Editing a nanobody against an SH3 domain-containing protein

The target is an SH3 domain-containing protein from Oscillatoriales: MPQPKIYPHIIPAILAAYTILSSAALANQPPPPDAKGRFYNIDWPTWRVVDRDPRGLNCRRGPGINHSIVTRLRLMTLLTPVTPRRLEVDKDGDPWMEVRLSNGGSCFISANTWYVMPSWEEQGRR

The starting binder is a nanobody, numbered sequentially along its chain: QVQLVETGGGLVQAGGSLRLSCAASGNISSIFVMGWFRQAPGKQRELVAAIYTEDDAYYADSVKGRFTISRDNTKGSVYLQMNSLKPEDTAVYYCAALALTRRGYLNEYWGRGTQVTVSS

Predicted complex (target, then binder):
């Protein structure tokens, strides 16, 4: 069985069909990314790192690659956005979201399907 | 829908070995990563190991060199070989799978867990 790709070559067709659906159905589902995999809506409580880089996903002091790295987050790490949710757009127009750290701090990650995805637990919520 | 069933837990003396198995069934073609988490009493659930393919595996620092994760992609099964077990490895071990949806989010599936107890 081939390993499924983790970024969203499938998203444009699904998003077009999905915009016709009722708003009640959309309210119960994670926010979709745009055609380039970018998340400009981060109103969802649970996210997972999907970055396969063995060094981990860089989490930075500010929005953009020009900001220093606070820590690296490994594959499958559960991410919780800060409250209130903070989305920042860097100088190239790319979205970054601020997430909580277990030590009480926070940092920014690139909000793109290459690195993170919103998650839905299908069975036995913890 | 995906169902995960763990087997292979039990009681073992320190220095011993156990092999955990996780059988996945249902719509398993969309699973892109599977892994093992563990939770000891009073602690947060923590990642132990995760695997994309046979060659692309990740381990928590506390288990590197002692534990080996492997995957049978044809069956959607995942295994955790646990060697040189220590009392601090005592926990409930959970199998987890992340499935990519066509809508750009992950479905998470979790097994019920299997108890591993390492006596000193």
């Amino acid at each position: 069985m081939p390993q499924p790709k983790i970024y969203p070559h499938i998203i444009p067709a699904i998003l077009a069909a999905y915009t016709i659906l009722s708003s009640a159905a959309l309210a119960n589902q994670p926010p979709p990314p745009d055609a380039k995999g970018r998340f400009y809506n981060i109103d969802w409580p649970t996210w997972r790192v999907v970055d396969r880089d063995p060094r981990g996903l860089n989490c930075r002091r500010g929005p953009g690659i020009n900001h220093s790295i606070v820590t690296r987050l490994r594959l499958m790490t559960l991410l919780t956005p800060v409250t209130p949710r903070r989305l920042e757009v860097d100088k190239d127009g790319d979205p970054w979201m601020e997430v909580r750290l277990s030590n009480g701090g926070s940092c920014f990650i690139s909000a793109n399907t290459w690195y993170v995805m919103p998650s839905w637990e299908e069975q036995g919520r913890r | 829908q995906v169902q995960l069933v763990e087997t292979g837990g039990g009681l073992v003396q320190a220095g011993g070995s156990l092999r955990l198995s996780c059988a996945a069934s249902g719509n398993i073609s969309s699973i892109f990563v599977m892994g093992w988490f563990r939770q000891a009493p009073g602690k947060q659930r923590e990642l132990v190991a995760a695997i994309y393919t046979e060659d692309d595996a990740y381990y928590a620092d506390s288990v590197k060199g002692r534990f080996t994760i492997s995957r049978d992609n044809t069956k959607g099964s995942v295994y955790l070989q646990m060697n040189s077990l220590k009392p601090e490895d005592t926990a409930v071990y959970y199998c987890a799978a992340l499935a990519l949806t066509r809508r750009g989010y992950l479905n998470e599936y979790w097994g019920r867990g299997t108890q591993v107890t390492v006596s000193s």

Every structure and outcome here is a computer prediction, and none comes from a laboratory measurement.

Problem. In the binder's CDR1, F32 rests against target I6 and V50. In CDR2, Y52 lies against target R52 and L75 and hydrogen-bonds to the V50 backbone. What do F32→R and Y52→F do together?

Solution. The candidate ranks better and becomes the baseline. R32 makes no lasting contact, while F52 fits against target V50, R52 and L75. The binder shifts, and its E54 gains a salt bridge to target R52. The hydroxyl at 52 seems dispensable, though neither edit can claim the gain alone.

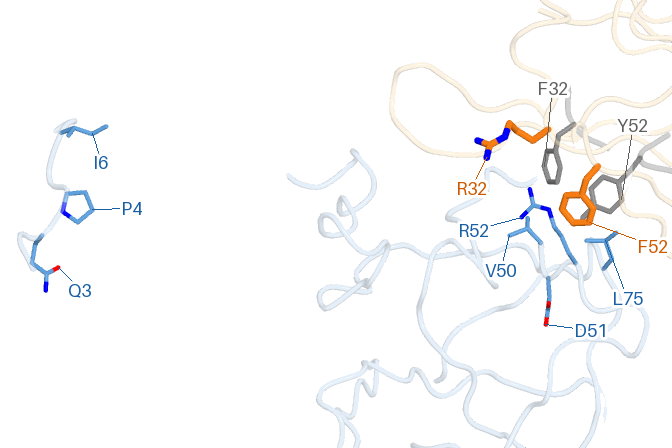
Y52→F and F32→R near target I6, V50, R52 and L75, with old side chains gray, new ones orange and target residues blue. Here and below, any dashes link polar atoms that lie close in one sampled model; only those that persist from model to model count as bonds in the text.

Problem. Binder D56, in CDR2, forms a salt bridge with target R52. Binder Y105, in CDR3, nestles against target P30, W44, P118 and W120. How do D56→N and Y105→N fare?

Solution. They rank far worse, and the binder has no reliable placement. Losing a charge and a broad aromatic surface at once may be too much, but their effects cannot be separated.

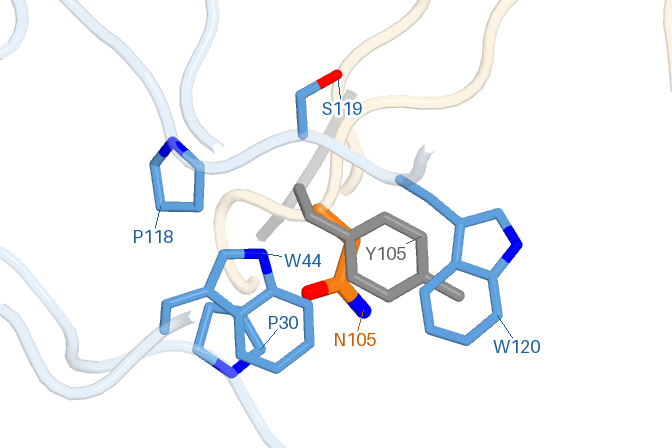
Y105→N, overlaid on the baseline pose, with target P30, W44, P118 and W120.

Problem. The binder's CDR3 residue L106 touches target R48, M117 and S119, and its backbone hydrogen-bonds with P118, S119 and W120. What follows from L106→Y?

Solution. Predicted binding is worse. Y106 reaches target V50 and M117, but the binder moves and those backbone bonds disappear. The bulky ring probably pushes the loop out of register.

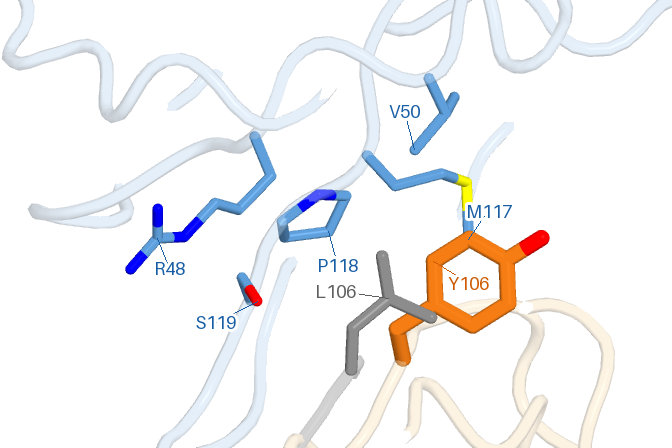
L106→Y beside target R48, V50, M117 and P118.

Problem. Binder D56 pairs with target R52, and A96, at the base of CDR3, only grazes target M76. What about D56→N with A96→M?

Solution. This candidate ranks worse. N56 trades the salt bridge for a hydrogen bond to the target R52 backbone, and M96 meets M76 in a shifted pose. The lost charge or the added bulk could be responsible.

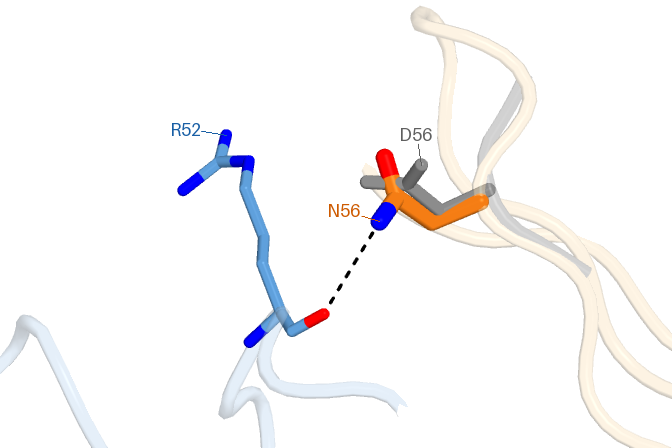
D56→N beside target R52, with the old binder overlaid on the new pose.

Problem. Binder F52 sits against target V50, R52 and L75. How does the larger ring of F52→W compare?

Solution. It ranks worse. W52 touches the same residues, but nearby binder Y58 no longer rests on target L75. The indole may crowd its neighbor without adding anything useful.

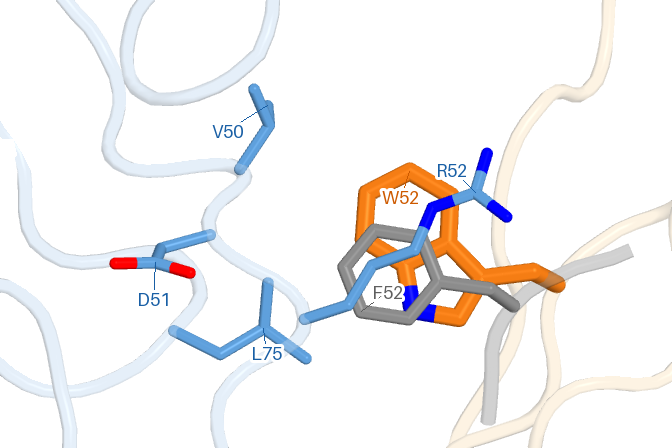
F52→W among target V50, R52 and L75.

Problem. Binder Y105 contacts the target's proline and tryptophan patch, and L106 lies along target M117 to W120. What happens with Y105→F and L106→Q?

Solution. The pair is predicted to bind far worse. In an altered pose, F105 has no stable partner, and Q106 touches target F39, M117 and P118 without the backbone bonds. A polar side chain may suit 106 poorly, although the missing hydroxyl at 105 could also matter.

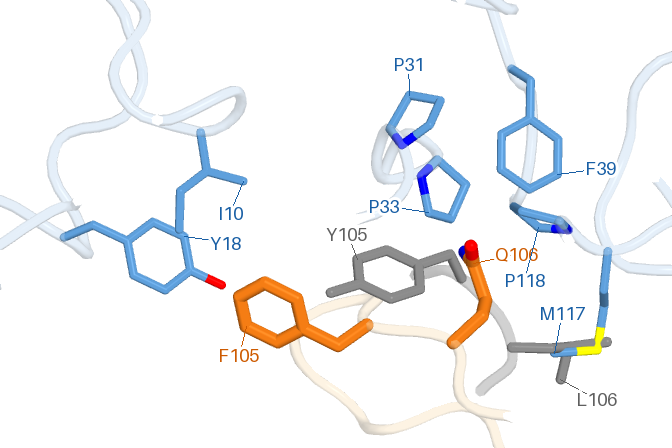
L106→Q and Y105→F near target F39, M117 and P118, with the old binder overlaid on the new pose.

Problem. Binder I28, in CDR1, has no regular contact with the target, while E54, in CDR2, leans on target R52 and forms a salt bridge with it. Where do I28→T and E54→D lead?

Solution. The candidate ranks better, so both edits enter the baseline. T28 stays off the interface and D54 keeps the bridge. As the pose adjusts, binder E108 gains contact with target R48 and a hydrogen bond to S119. The shorter acid may seat the binder more favorably, but it is not tested alone.

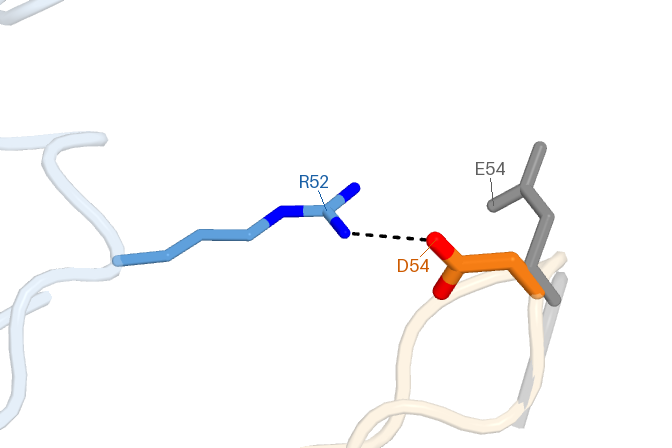
E54→D beside target R52, with the old binder overlaid on the new pose.

Problem. Binder Y59, in CDR2, makes no consistent target contact, and Y105 now touches target P30, P118 and W120. What is the effect of Y59→K with Y105→H?

Solution. The ranking is worse. K59 also finds no partner, and H105 keeps the prolines but loses W120. The smaller, more polar ring is the likelier cause, since it covers less of this nonpolar patch.

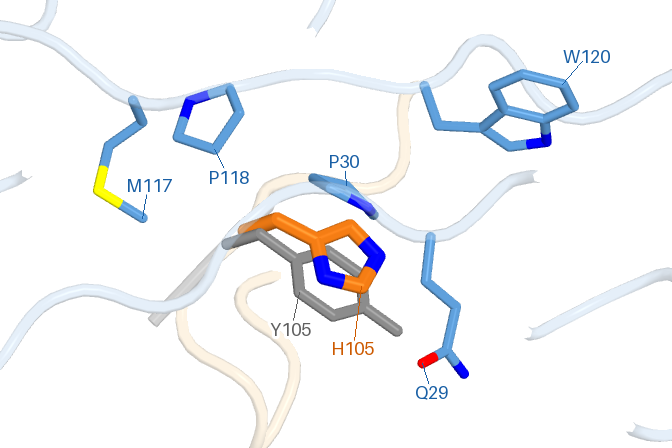
Y105→H with target P30, P118 and W120.

Problem. Binder D54 pairs with target R52, and R103, in CDR3, brushes target Q29, P32 and P33. How do D54→E and R103→L perform?

Solution. Together they rank worse. E54 retains the salt bridge, and L103 makes no steady contact. This fits a preference for aspartate at 54, but the contacts change too little to explain the result.

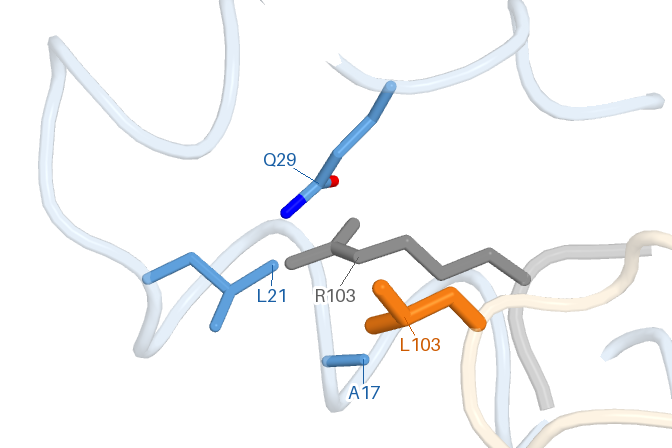
R103→L near target A17, L21 and Q29, with the old binder overlaid on the new pose.

Problem. Binder L98, in CDR3, rests on target M76. What does L98→F do?

Solution. It is predicted to bind better and joins the baseline. With a shift in pose, F98 contacts both target M76 and R48. A flat aromatic face suits methionine and arginine side chains alike, which plausibly explains the gain from this single edit.

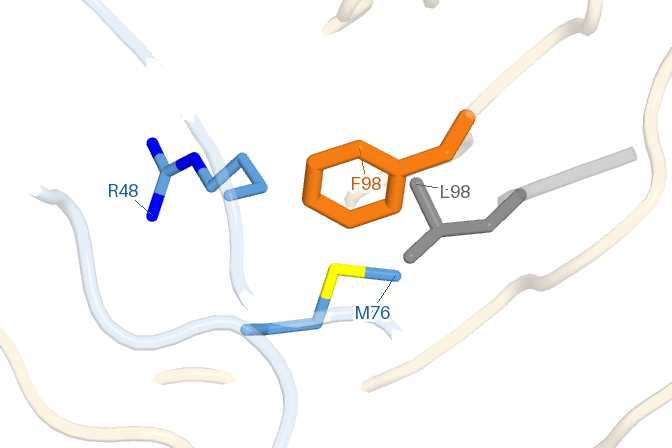
L98→F beside target R48 and M76.

Problem. Binder F98 now spans target R48 and M76. What comes of enlarging it with F98→W?

Solution. The candidate ranks worse. W98 holds only M76, and the binder shifts, drawing its L100 off target M117 and loosening its E108 from S119 and W120. The space appears to fit phenylalanine better than tryptophan.

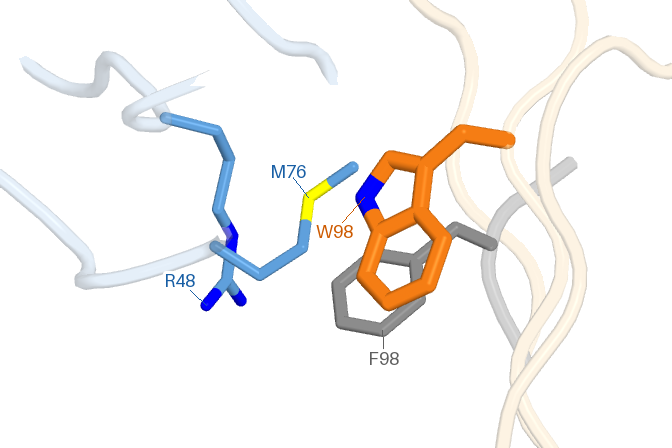
F98→W beside target R48 and M76.

Problem. Binder Y58, in CDR2, touches target L75 and hydrogen-bonds to its backbone. Binder E108, in CDR3, forms a salt bridge with target R48, hydrogen-bonds to S119 and pairs backbones with W120 and E122. How do Y58→D and E108→D compare?

Solution. Predicted binding gets worse, even though D58 gains a salt bridge to target R74. The L75 hydrogen bond goes, and D108 keeps R48 and a bond to the E122 backbone but loses its hold on S119 to E121. A new charge pair seemingly cannot replace that close fit, though either edit may contribute.

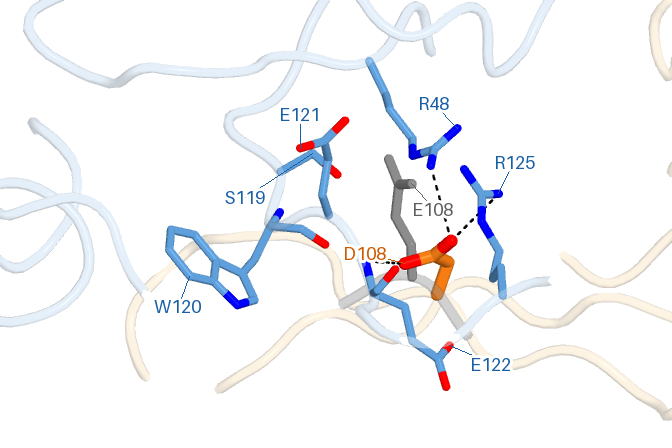
E108→D with target R48, S119, W120 and E122.

Problem. Binder F52 contacts target R52 and L75, while L106 touches target M117 and S119 and pairs backbones with P118 and W120. What if both shrink, through F52→I and L106→A?

Solution. The result ranks far worse. I52 loses L75, and A106 touches M117 and P118 without the backbone pairing. The displaced binder also loses the salt bridges from D54 and D56 to target R52. These larger side chains may help hold the neighboring polar contacts in place.

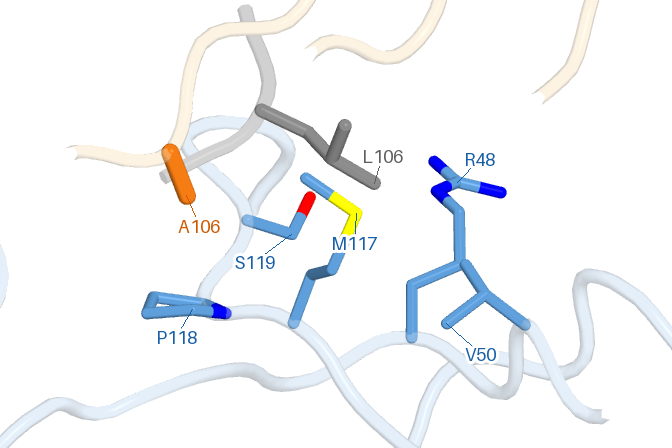
L106→A near target M117, P118 and S119.

Problem. Binder D56 still pairs with target R52, and L106 still lies against target M117 and S119. How does the combination of D56→A and L106→M rank?

Solution. It comes out about level, and the baseline stays. A56 hardly reaches R52, while M106 touches target R48, V50 and M117 and preserves the backbone pairing. Flexible, nonpolar methionine seems to fit. Either the D56 bridge is expendable, or a gain at 106 offsets its loss.

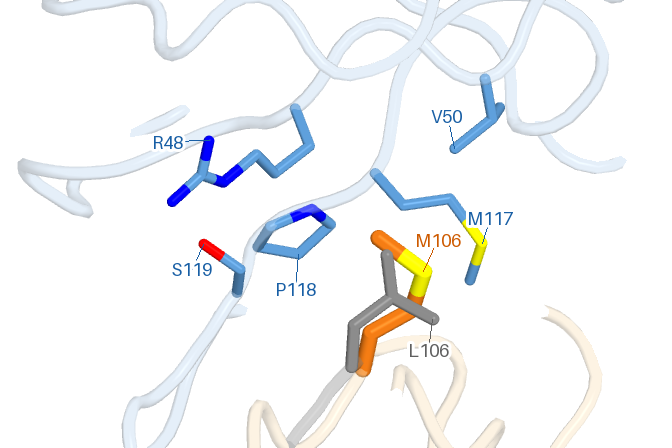
L106→M among target R48, V50 and M117.

Problem. Binder F98 lies against target R48 and M76. What is the outcome of F98→R?

Solution. It ranks far worse, with no dependable bound arrangement. Arginine would probably put a positive charge beside target R48 while removing the aromatic face from M76.

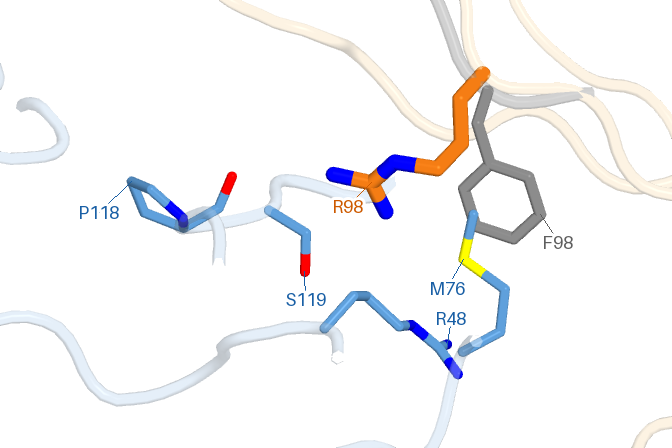
F98→R, overlaid on the baseline pose, with target R48 and M76.

Problem. Binder R103 now touches I14 on a target helix, and L106 runs alongside the target's M117 to W120 strand. What do R103→K and L106→S bring?

Solution. The candidate is predicted to bind worse. K103 has no lasting contact, S106 touches only target P118, and the pose shifts so that binder Y105 leaves target P30 and P118. The backbone pairing at 106 fails again, suggesting that it depends on a well-fitting side chain, although the edit at 103 may share the cost.

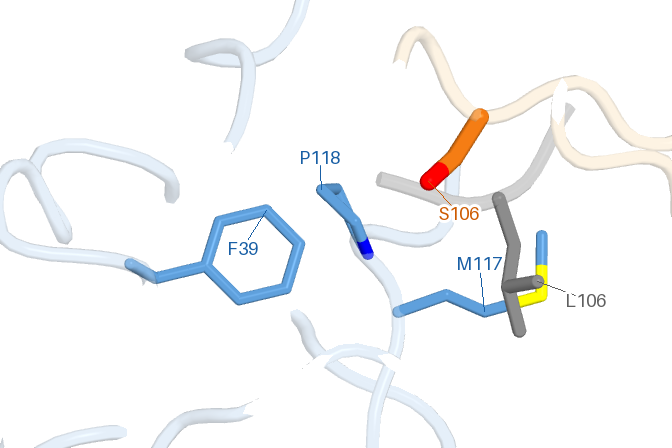
L106→S near target F39, M117 and P118, with the old binder overlaid on the new pose.

Problem. Binder G104, in CDR3, skims target I11, I14, P33, F39, M117 and P118. What does adding a side chain with G104→K do?

Solution. The ranking is essentially unchanged, so the edit is not kept. K104 rests on target P33 but forms no salt bridge. There seems to be room here, with little for a lysine to gain.

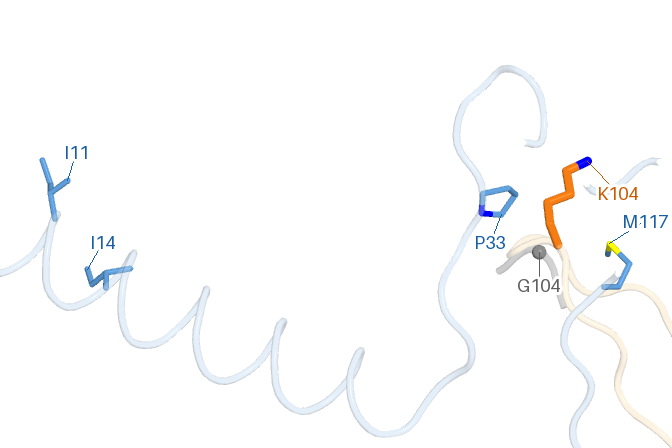
G104→K near target I11, I14, P33 and M117.

The best design overall carries I28→T, F32→R, Y52→F, E54→D and L98→F. It ranks far better than the start, and its interface is predicted with confidence.

Its sequence is: QVQLVETGGGLVQAGGSLRLSCAASGNTSSIRVMGWFRQAPGKQRELVAAIFTDDDAYYADSVKGRFTISRDNTKGSVYLQMNSLKPEDTAVYYCAAFALTRRGYLNEYWGRGTQVTVSS

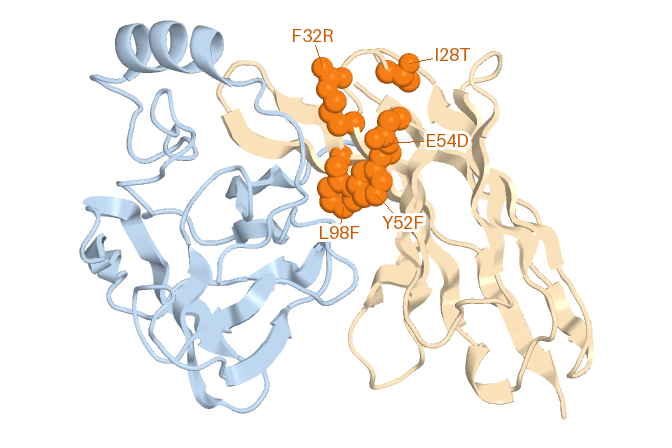
The final complex, with the target pale blue, the binder pale orange and side chains that differ from the start as orange spheres.

The predictions favor a CDR3 that pairs its backbone with target P118, W120 and E122 through binder positions 106 and 108. They favor leucine, or possibly methionine, at 106 against target M117, and glutamate at 108 reaching target R48 and S119. Tyrosine at binder 105 covers target P30, P118 and W120. The clearest single gain is phenylalanine at binder 98, against target R48 and M76, with binder V33 and F37 also enclosing M76.

In CDR2, the favored arrangement has F52 and Y58 against target L75, with acidic side chains facing target R52: aspartate at binder 54 and, less certainly needed, at 56. Framework D61 adds a salt bridge to target R74.

The predictions argue against tryptophan at binder 52 or 98, arginine at 98 and tyrosine at 106. From paired edits, and so more tentatively, they also disfavor small or polar residues at 106, replacing Y105, and aspartate at 58 or 108. In these models the target rewards side chains that fill the available space while leaving the backbone pairing intact.